The target is a putative bacterial acetyltransferase: MLTFRDATVADAPALYEAERATAGITGHLVSEPDELSLASFVDRINELSDGRGKYLVAEKSGILVGHASLCPMLLRNTAHVVKLDICVHPGHTSQGHGRAILSALVEWARGRPGPLKIELLVRSVNEHAIALYRSAGFAEEGRLRKRVRLADGSFCDDLCMALFVDHRS

The starting design is a 70-residue minibinder: SRREVAARVIERVVRERFGDSPAARRLAERGAEVFAKSGVVEEYPTDEELDEAFAPRLRAMAQRYEISPL

Folding the sequences together gives this model.
């Protein structure tokens, strides 16, 4: 059974290491492992701690299995848009954790008046994630061609996908 | 105060690297708020050390907010 809680600064080393390990997997993250920094994870946790966004971790039997965030855009006229990032930690994939984490964030957004649109970018080669987002009601809004160079020298696109949050009583 | 100095350094770094658009100005404001929580301001006594500390963190924030560098 997964449990969810807000990320704290104490989590930052574990989240950093998980993303570094994931960044070593071709086509999953844009960043190389050496482009990530622990300080940026601390900053992001602090940034989202004021309730305008959400940064959560997923645990199973006391072990971190994933983390995710919703971060509102900066300008007033775009602040209803929240950007989604999800990372299921290495060794915990293919167990439904991505779906559970995604559902938790969507429910958080539905419970608040501010978020109206959830946006994400997903590598075109990540068919599993694309299928997950589609099954959750996300629709493609665009494609950024040749956005990411893969380790073998070929390119993949980023798909722009979105879900509109329904708050109607 | 160190907070006021740090805010000015952040503004300069953002202006030099991302420009003076409304989004860039908001990035500078958000950076100042976030970095105050992290204690970075108190850790680095000189403006040059603050500049070096803030630049990569501001770049990471800008990337998340889809703010392009100059």
């Amino acid at each position: 059974m997964l449990t969810f809680r807000d990320a704290t600064v104490a989590d930052a080393p574990a989240l950093y290491e998980a993303e570094r390990a994931t960044a070593g997997i071709t086509g999953h993250l844009v960043s190389e492992p050496d482009e990530l920094s622990l300080a940026s994870f601390v900053d992001r946790i602090n940034e989202l701690s004021d309730g305008r966004g959400k940064y959560l971790v997923a645990e199973k039997s006391g072990i971190l299995v994933g983390h995710a965030s919703l971060c509102p855009m900066l300008l007033r006229n775009t602040a209803h848009v929240v950007k989604l990032d999800i990372c299921v930690h290495p060794g915990h994939t293919s167990q439904g954790h991505g779906r559970a984490i995604l559902s938790a964030l969507v429910e958080w957004a539905r419970g608040r008046p501010g978020p109206l649109k959830i946006e994400l970018l997903v590598r075109s080669v990540n068919e599993h994630a694309i299928a997950l987002y589609r099954s959750a009601g996300f629709a493609e809004e665009g494609r950024l061609r040749k956005r990411v160079r893969l380790a073998d020298g070929s390119f993949c696109d980023d798909l722009c996908m979105a879900l509109f949050v329904d708050h109607r009583s | 105060s160190r907070r006021e100095v740090a805010a000015r350094v952040i503004e300069r770094v953002v202006r030099e690297r991302f420009g003076d658009s409304p989004a860039a100005r908001r990035l500078a404001e958000r950076g100042a708020e976030v970095f105050a929580k992290s204690g970075v301001v108190e850790e680095y006594p000189t403006d040059e050390e603050l500049d070096e500390a803030f630049a990569p963190r501001l770049r990471a924030m800008a990337q998340r907010y889809e703010i392009s560098p100059l």

The site centres on a target helix carrying the acidic Asp43 and Glu47, with Asp50 just beyond it. The target also presents the basic Arg44, Arg52 and Lys83, and a nonpolar patch formed by Cys71 and Leu74. The binder meets this surface mainly with helices 2 and 3. Every structure and binding outcome here is predicted, not measured. Each trial edits the best design so far, called the parent.

What is the verdict on changing the binder's arginine 26 to alanine and aspartate 51 to glutamate? Neutral for predicted binding, so the parent stays. In helix 2, Ala26 still rests against target Leu74 and no longer holds a positive charge near target Arg52, but that relief brings no evident gain. Binder position 51, in helix 3, has no lasting target contact either way.

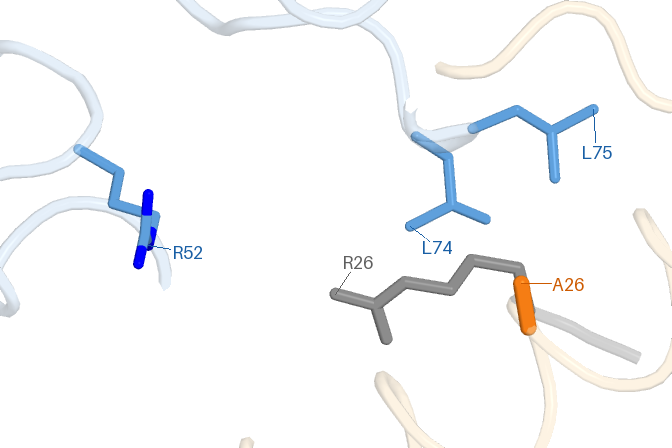
Arginine 26 to alanine near target Arg52, Leu74 and Leu75, with the old side chain gray, the new one orange and target residues blue. Throughout, dashed lines are the polar contacts of just the one model drawn; the description keeps to bonds found in a majority of the models.

Which way does binding move with arginine 26 to tyrosine and arginine 30 to tryptophan? Sharply downward, in the prediction. The parent's Arg30, in helix 2, forms salt bridges with target Glu47 and Asp50 and a hydrogen bond to the Glu47 backbone. The variant cannot be placed reliably; lost charge pairing and two bulky rings are both plausible causes.

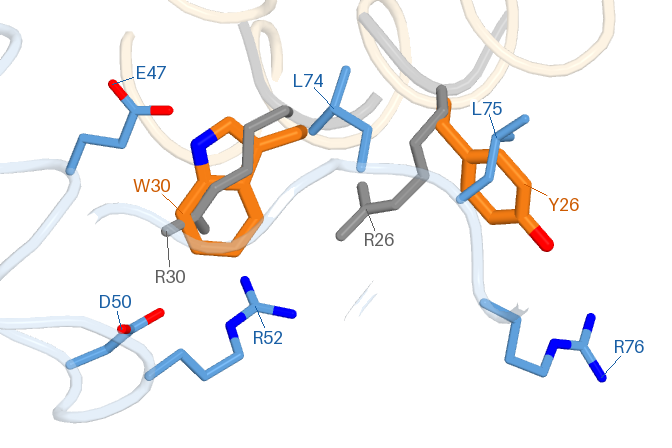
Tyr26 and Trp30 overlaid on the parent's pose, near target Glu47, Asp50, Arg52 and Leu74.

Do arginine 57 to lysine and glutamate 66 to histidine weaken or strengthen the association? They are predicted to weaken it. Binder Arg57, in helix 3, pairs with target Asp43, and the binder's loop residue Glu66 pairs with target Lys83. The variant's placement is uncertain, but lysine has a shorter reach and histidine lacks the negative charge, so either bridge may suffer.

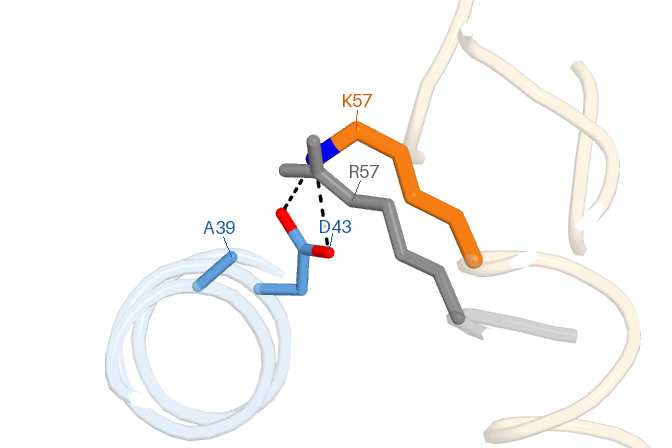
Arginine 57 to lysine beside target Ala39 and Asp43.

Would leucine 27 to glutamine and glutamate 66 to valine be worth keeping? No, predicted binding declines steeply, and no dependable complex emerges. Valine cannot replace the salt bridge to target Lys83. Binder Leu27 only grazes target Leu74, though a polar replacement might also unsettle the packing of helix 2.

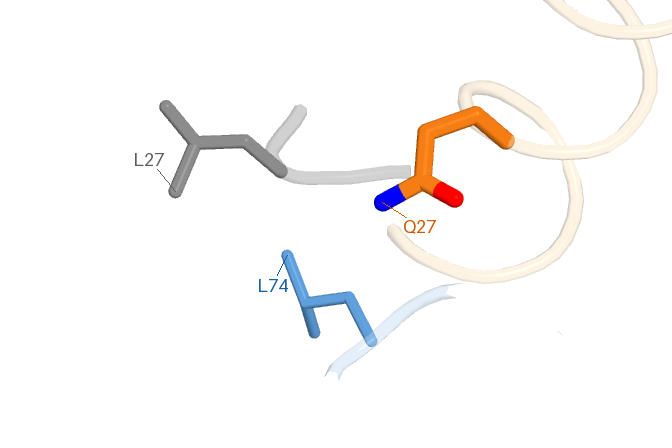
Leucine 27 to glutamine on the parent's pose, near target Leu74.

True or false: arginine 30 to glutamate with arginine 64 to leucine would boost affinity? False; predicted affinity drops greatly, leaving no clear binding mode. Glu30 would probably repel target Glu47 and Asp50, which the arginine attracts. In helix 3, Leu64 would remove a like charge near target Arg44 but also give up a salt bridge to target Glu47.

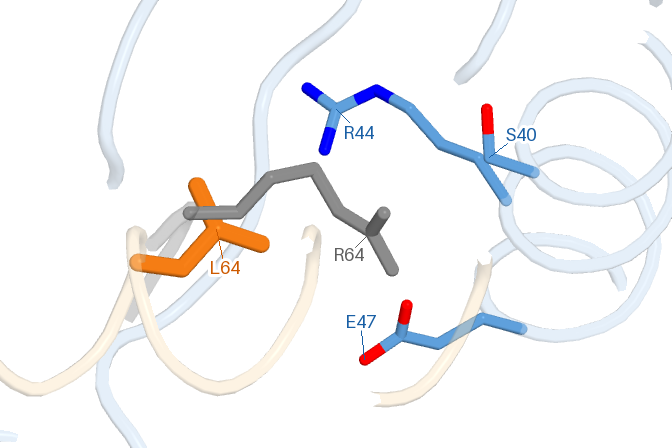
Arginine 64 to leucine on the parent's pose, with target Ser40, Arg44 and Glu47.

Would you expect glycine 31 to alanine, aspartate 51 to glutamate and alanine 55 to proline to improve, impair or maintain binding? They likely impair it severely, and the variant finds no convincing position. None of these binder residues steadily touches the target in the parent, so contacts offer no explanation. Proline, which lacks the backbone hydrogen that helices rely on, may distort helix 3.

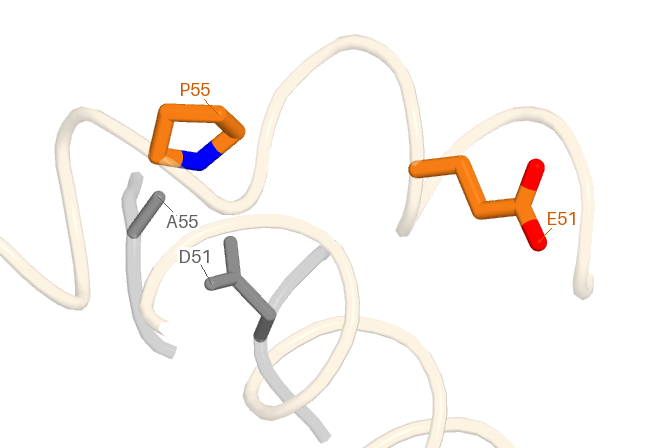
Alanine 55 to proline and aspartate 51 to glutamate, with no target residue close enough to draw.

What is the verdict on arginine 26 to phenylalanine and alanine 60 to arginine? Strongly detrimental in the model, with no trustworthy placement. The parent's Arg26 lies against target Leu74, while Ala60 in helix 3 just brushes target Ser40. A rigid ring may fit poorly at the first position, or a long arginine may crowd the second.

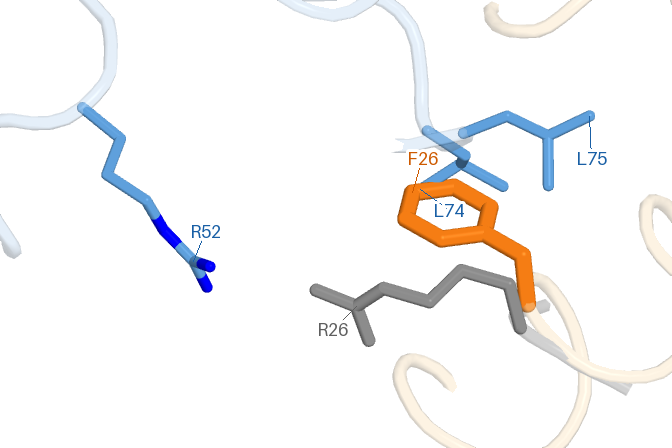
Arginine 26 to phenylalanine on the parent's pose, near target Arg52, Leu74 and Leu75.

In which direction do methionine 61 to alanine and glutamate 66 to asparagine shift binding? Far downward, by prediction, and the docking becomes uncertain. Neutral asparagine cannot keep the salt bridge with target Lys83. Binder Met61 hardly reaches target Glu47, but shortening it could remove support for helix 3.

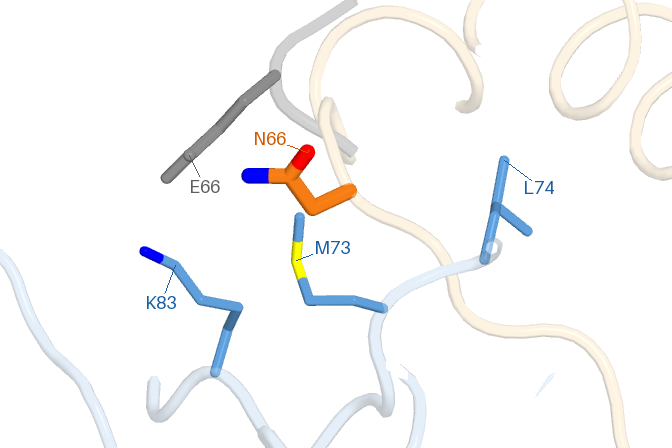
Glutamate 66 to asparagine on the parent's pose, with target Met73, Leu74 and Lys83.

Does arginine 26 to valine with glutamate 66 to arginine strengthen or weaken the association? It greatly weakens the modelled association, giving no settled complex. Arg66 would face target Lys83 with a like charge where the parent has a salt bridge. Valine, replacing a residue that touches target Leu74, also tends to suit helices poorly.

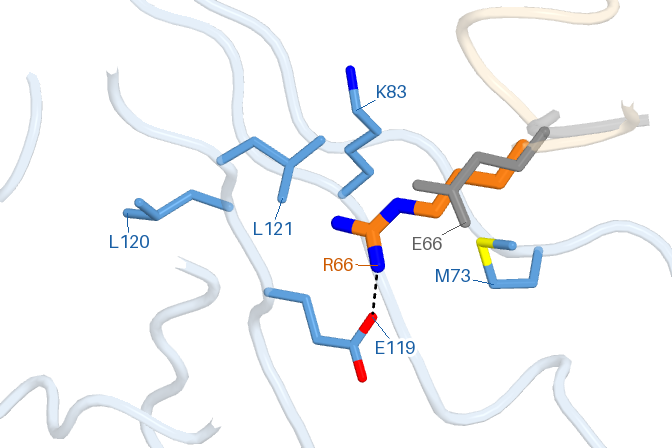
Glutamate 66 to arginine, with target Met73, Lys83, Glu119, Leu120 and Leu121.

If arginine 64 to tryptophan, glutamate 66 to arginine and isoleucine 67 to threonine were adopted, would they be worth keeping? No, computed binding falls a long way. The variant has no reliable placement, but its side chains could not preserve the bridges from Arg64 to target Glu47 and from Glu66 to target Lys83. The binder's Ile67, in the loop, only skims target Leu74.

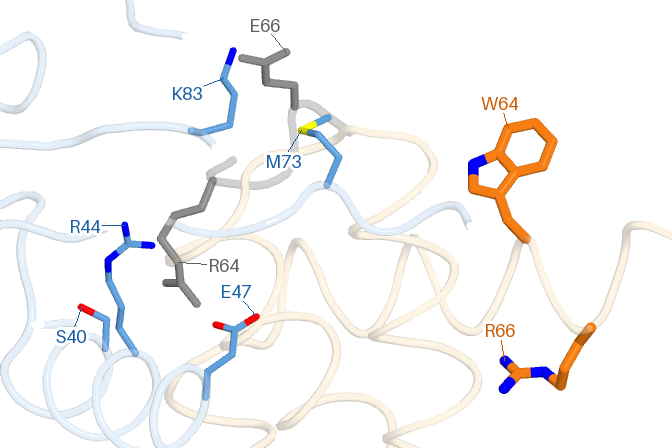
Trp64 and Arg66 overlaid on the parent's pose, near target Arg44, Glu47 and Lys83.

True or false: glycine 31 to alanine, glutamate 43 to leucine and proline 45 to glycine would raise affinity? True, predicted affinity goes up, and this variant becomes the parent. None of the three steadily contacts the target before or after. Elsewhere, binder Ser38 gains hydrogen bonds to target Asp43 and Asn46, and binder Tyr65 meets target Met73. Alanine may steady helix 2 while the two loop edits adjust its seating, although their contributions cannot be separated.

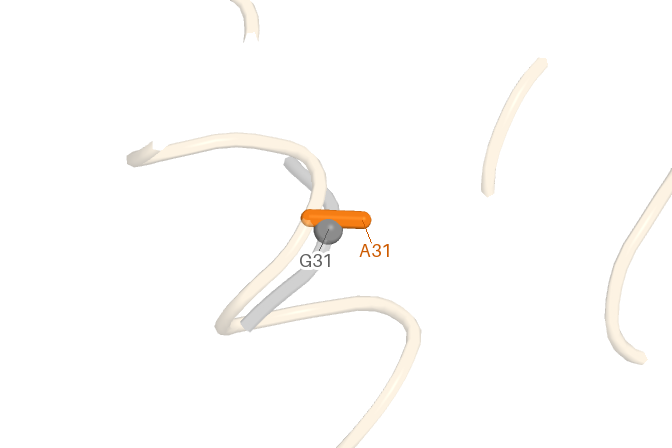
Glycine 31 to alanine, with no target residue near enough to show.

Are phenylalanine 35 to asparagine and tyrosine 65 to phenylalanine likely to improve, impair or maintain binding? They are predicted to impair it heavily. In helix 2, Asn35 loses the ring's contact with target Asp43. In helix 3, Phe65 still lies against target Cys71, Met73 and Leu74 but, lacking the hydroxyl, loses its hydrogen bond and packing with target Glu47. Binder Arg30 also loses its bridge to target Asp50, and some new packing by Arg26 and Arg30 apparently fails to compensate.

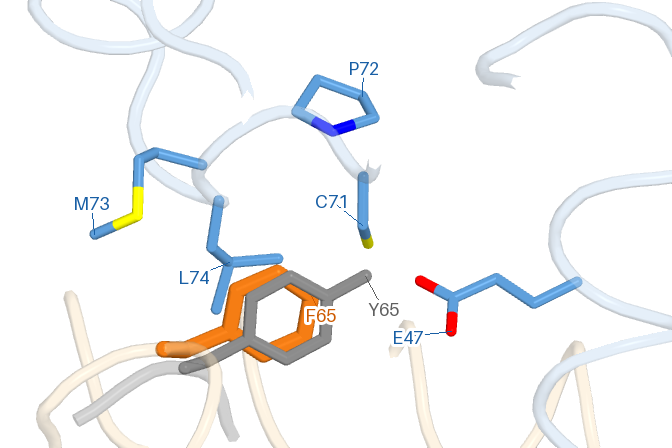
Tyrosine 65 to phenylalanine among target Glu47, Cys71, Pro72, Met73 and Leu74.

How would you judge alanine 60 to valine, methionine 61 to leucine and arginine 64 to leucine? Highly detrimental to predicted binding, with no assured fit. In the parent, the first two lightly touch target Ser40 and Glu47, respectively, and Arg64 lies against target Arg44. Making this stretch of helix 3 greasier probably suits that polar surface badly, even with a like charge removed.

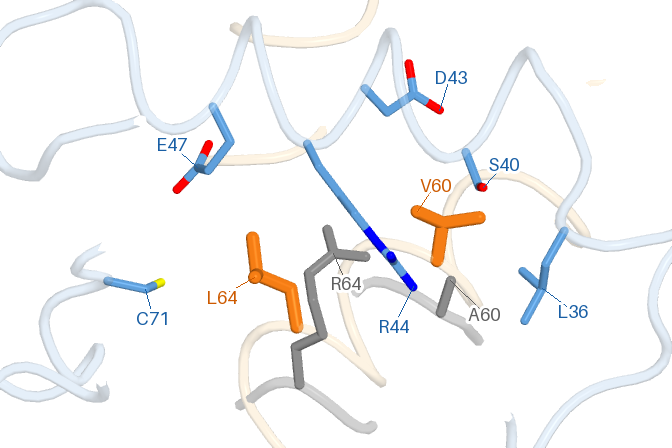
Arginine 64 to leucine and alanine 60 to valine, near target Ser40, Asp43, Arg44 and Glu47.

Which way does binding move when arginine 26 to alanine and aspartate 51 to glutamate are made in the current parent? Upward: predicted binding improves, and both edits are carried forward. Again Ala26 keeps contact with target Leu74 while shedding the charge near target Arg52, and Glu51 makes no steady contact. This time binder Arg30 gains packing against target Glu47 and Arg52, and binder Lys37 gains a salt bridge to target Asp50. The same pair is neutral in the first trial, so its value appears to depend on the edits adopted since.

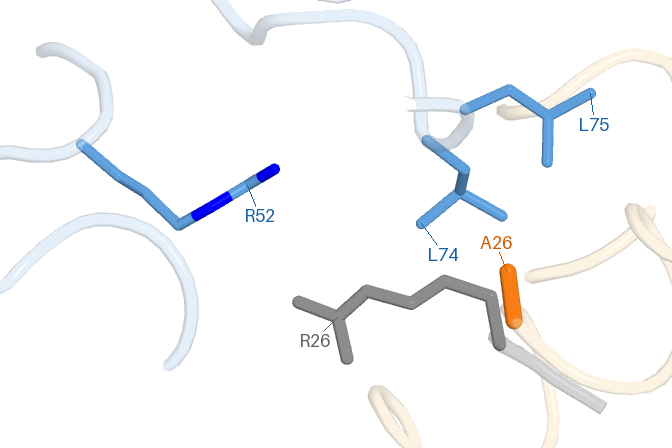
Arginine 26 to alanine beside target Arg52, Leu74 and Leu75.

Do glutamate 29 to arginine and glutamate 33 to aspartate weaken or strengthen the association? They strengthen it in the model, giving a new parent. Contacts do not explain this: neither helix 2 position engages the target, binder Lys37 loses a hydrogen bond to the backbone of target Asn46, and binder Tyr65 leaves target Met73. A less negative helix may simply suit the acidic site.

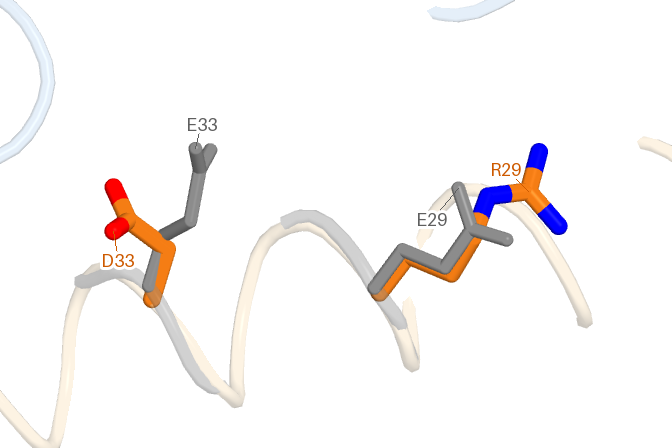
Glutamate 29 to arginine and glutamate 33 to aspartate, with no target residue within drawing range.

Would leucine 27 to alanine, arginine 30 to glutamine and glutamine 63 to tryptophan be worth adopting? No, predicted binding declines drastically, and the binder's position becomes doubtful. Gln30 cannot keep the salt bridge to target Glu47, and Ala27 would probably forfeit a light touch on target Leu74. The parent's Gln63, in helix 3, rests on target Val30 and hydrogen-bonds to its backbone, an arrangement that tryptophan may be too bulky to copy.

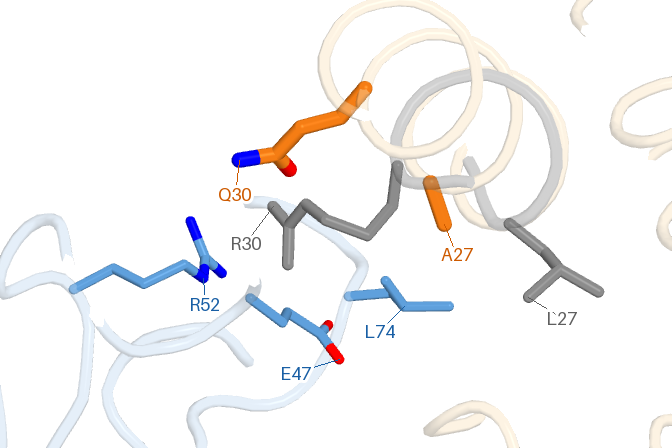
Arginine 30 to glutamine and leucine 27 to alanine on the parent's pose, near target Glu47, Arg52 and Leu74.

The best design, predicted to bind far better than the start, carries Ala26, Arg29, Ala31, Asp33, Leu43, Gly45 and Glu51: SRREVAARVIERVVRERFGDSPAARALARRAADVFAKSGVVELYGTDEELEEAFAPRLRAMAQRYEISPL

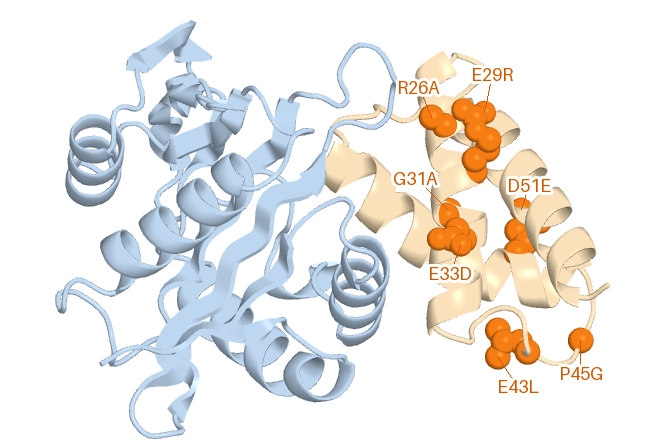
The final complex, with the target pale blue, the binder pale orange and side chains that differ from the start as orange spheres.

The predictions favor a binder that answers the target's charges: Arg30 for target Glu47, Lys37 for target Asp50, Arg57 for target Asp43, and the acidic Glu66 for target Lys83. Polar Ser38 and Gln63 add hydrogen bonds, Val34 and Phe35 supply nonpolar packing against the target helix, and Arg64 lies along target Arg44. Binder Tyr65 offers both a ring for the nonpolar patch and a hydroxyl for target Glu47. At binder position 26, a small alanine is enough to reach target Leu74.

The predictions disfavor variants that remove or reverse the charge at binder position 30 or 66, put rings at 26, make 64 hydrophobic, strip the ring at 35 along with the hydroxyl at 65, or place proline in helix 3. These edits all come in combinations, so individual blame remains an inference. The favored designs keep the salt-bridging side chains and adjust the residues around them, mostly at positions with no steady target contact.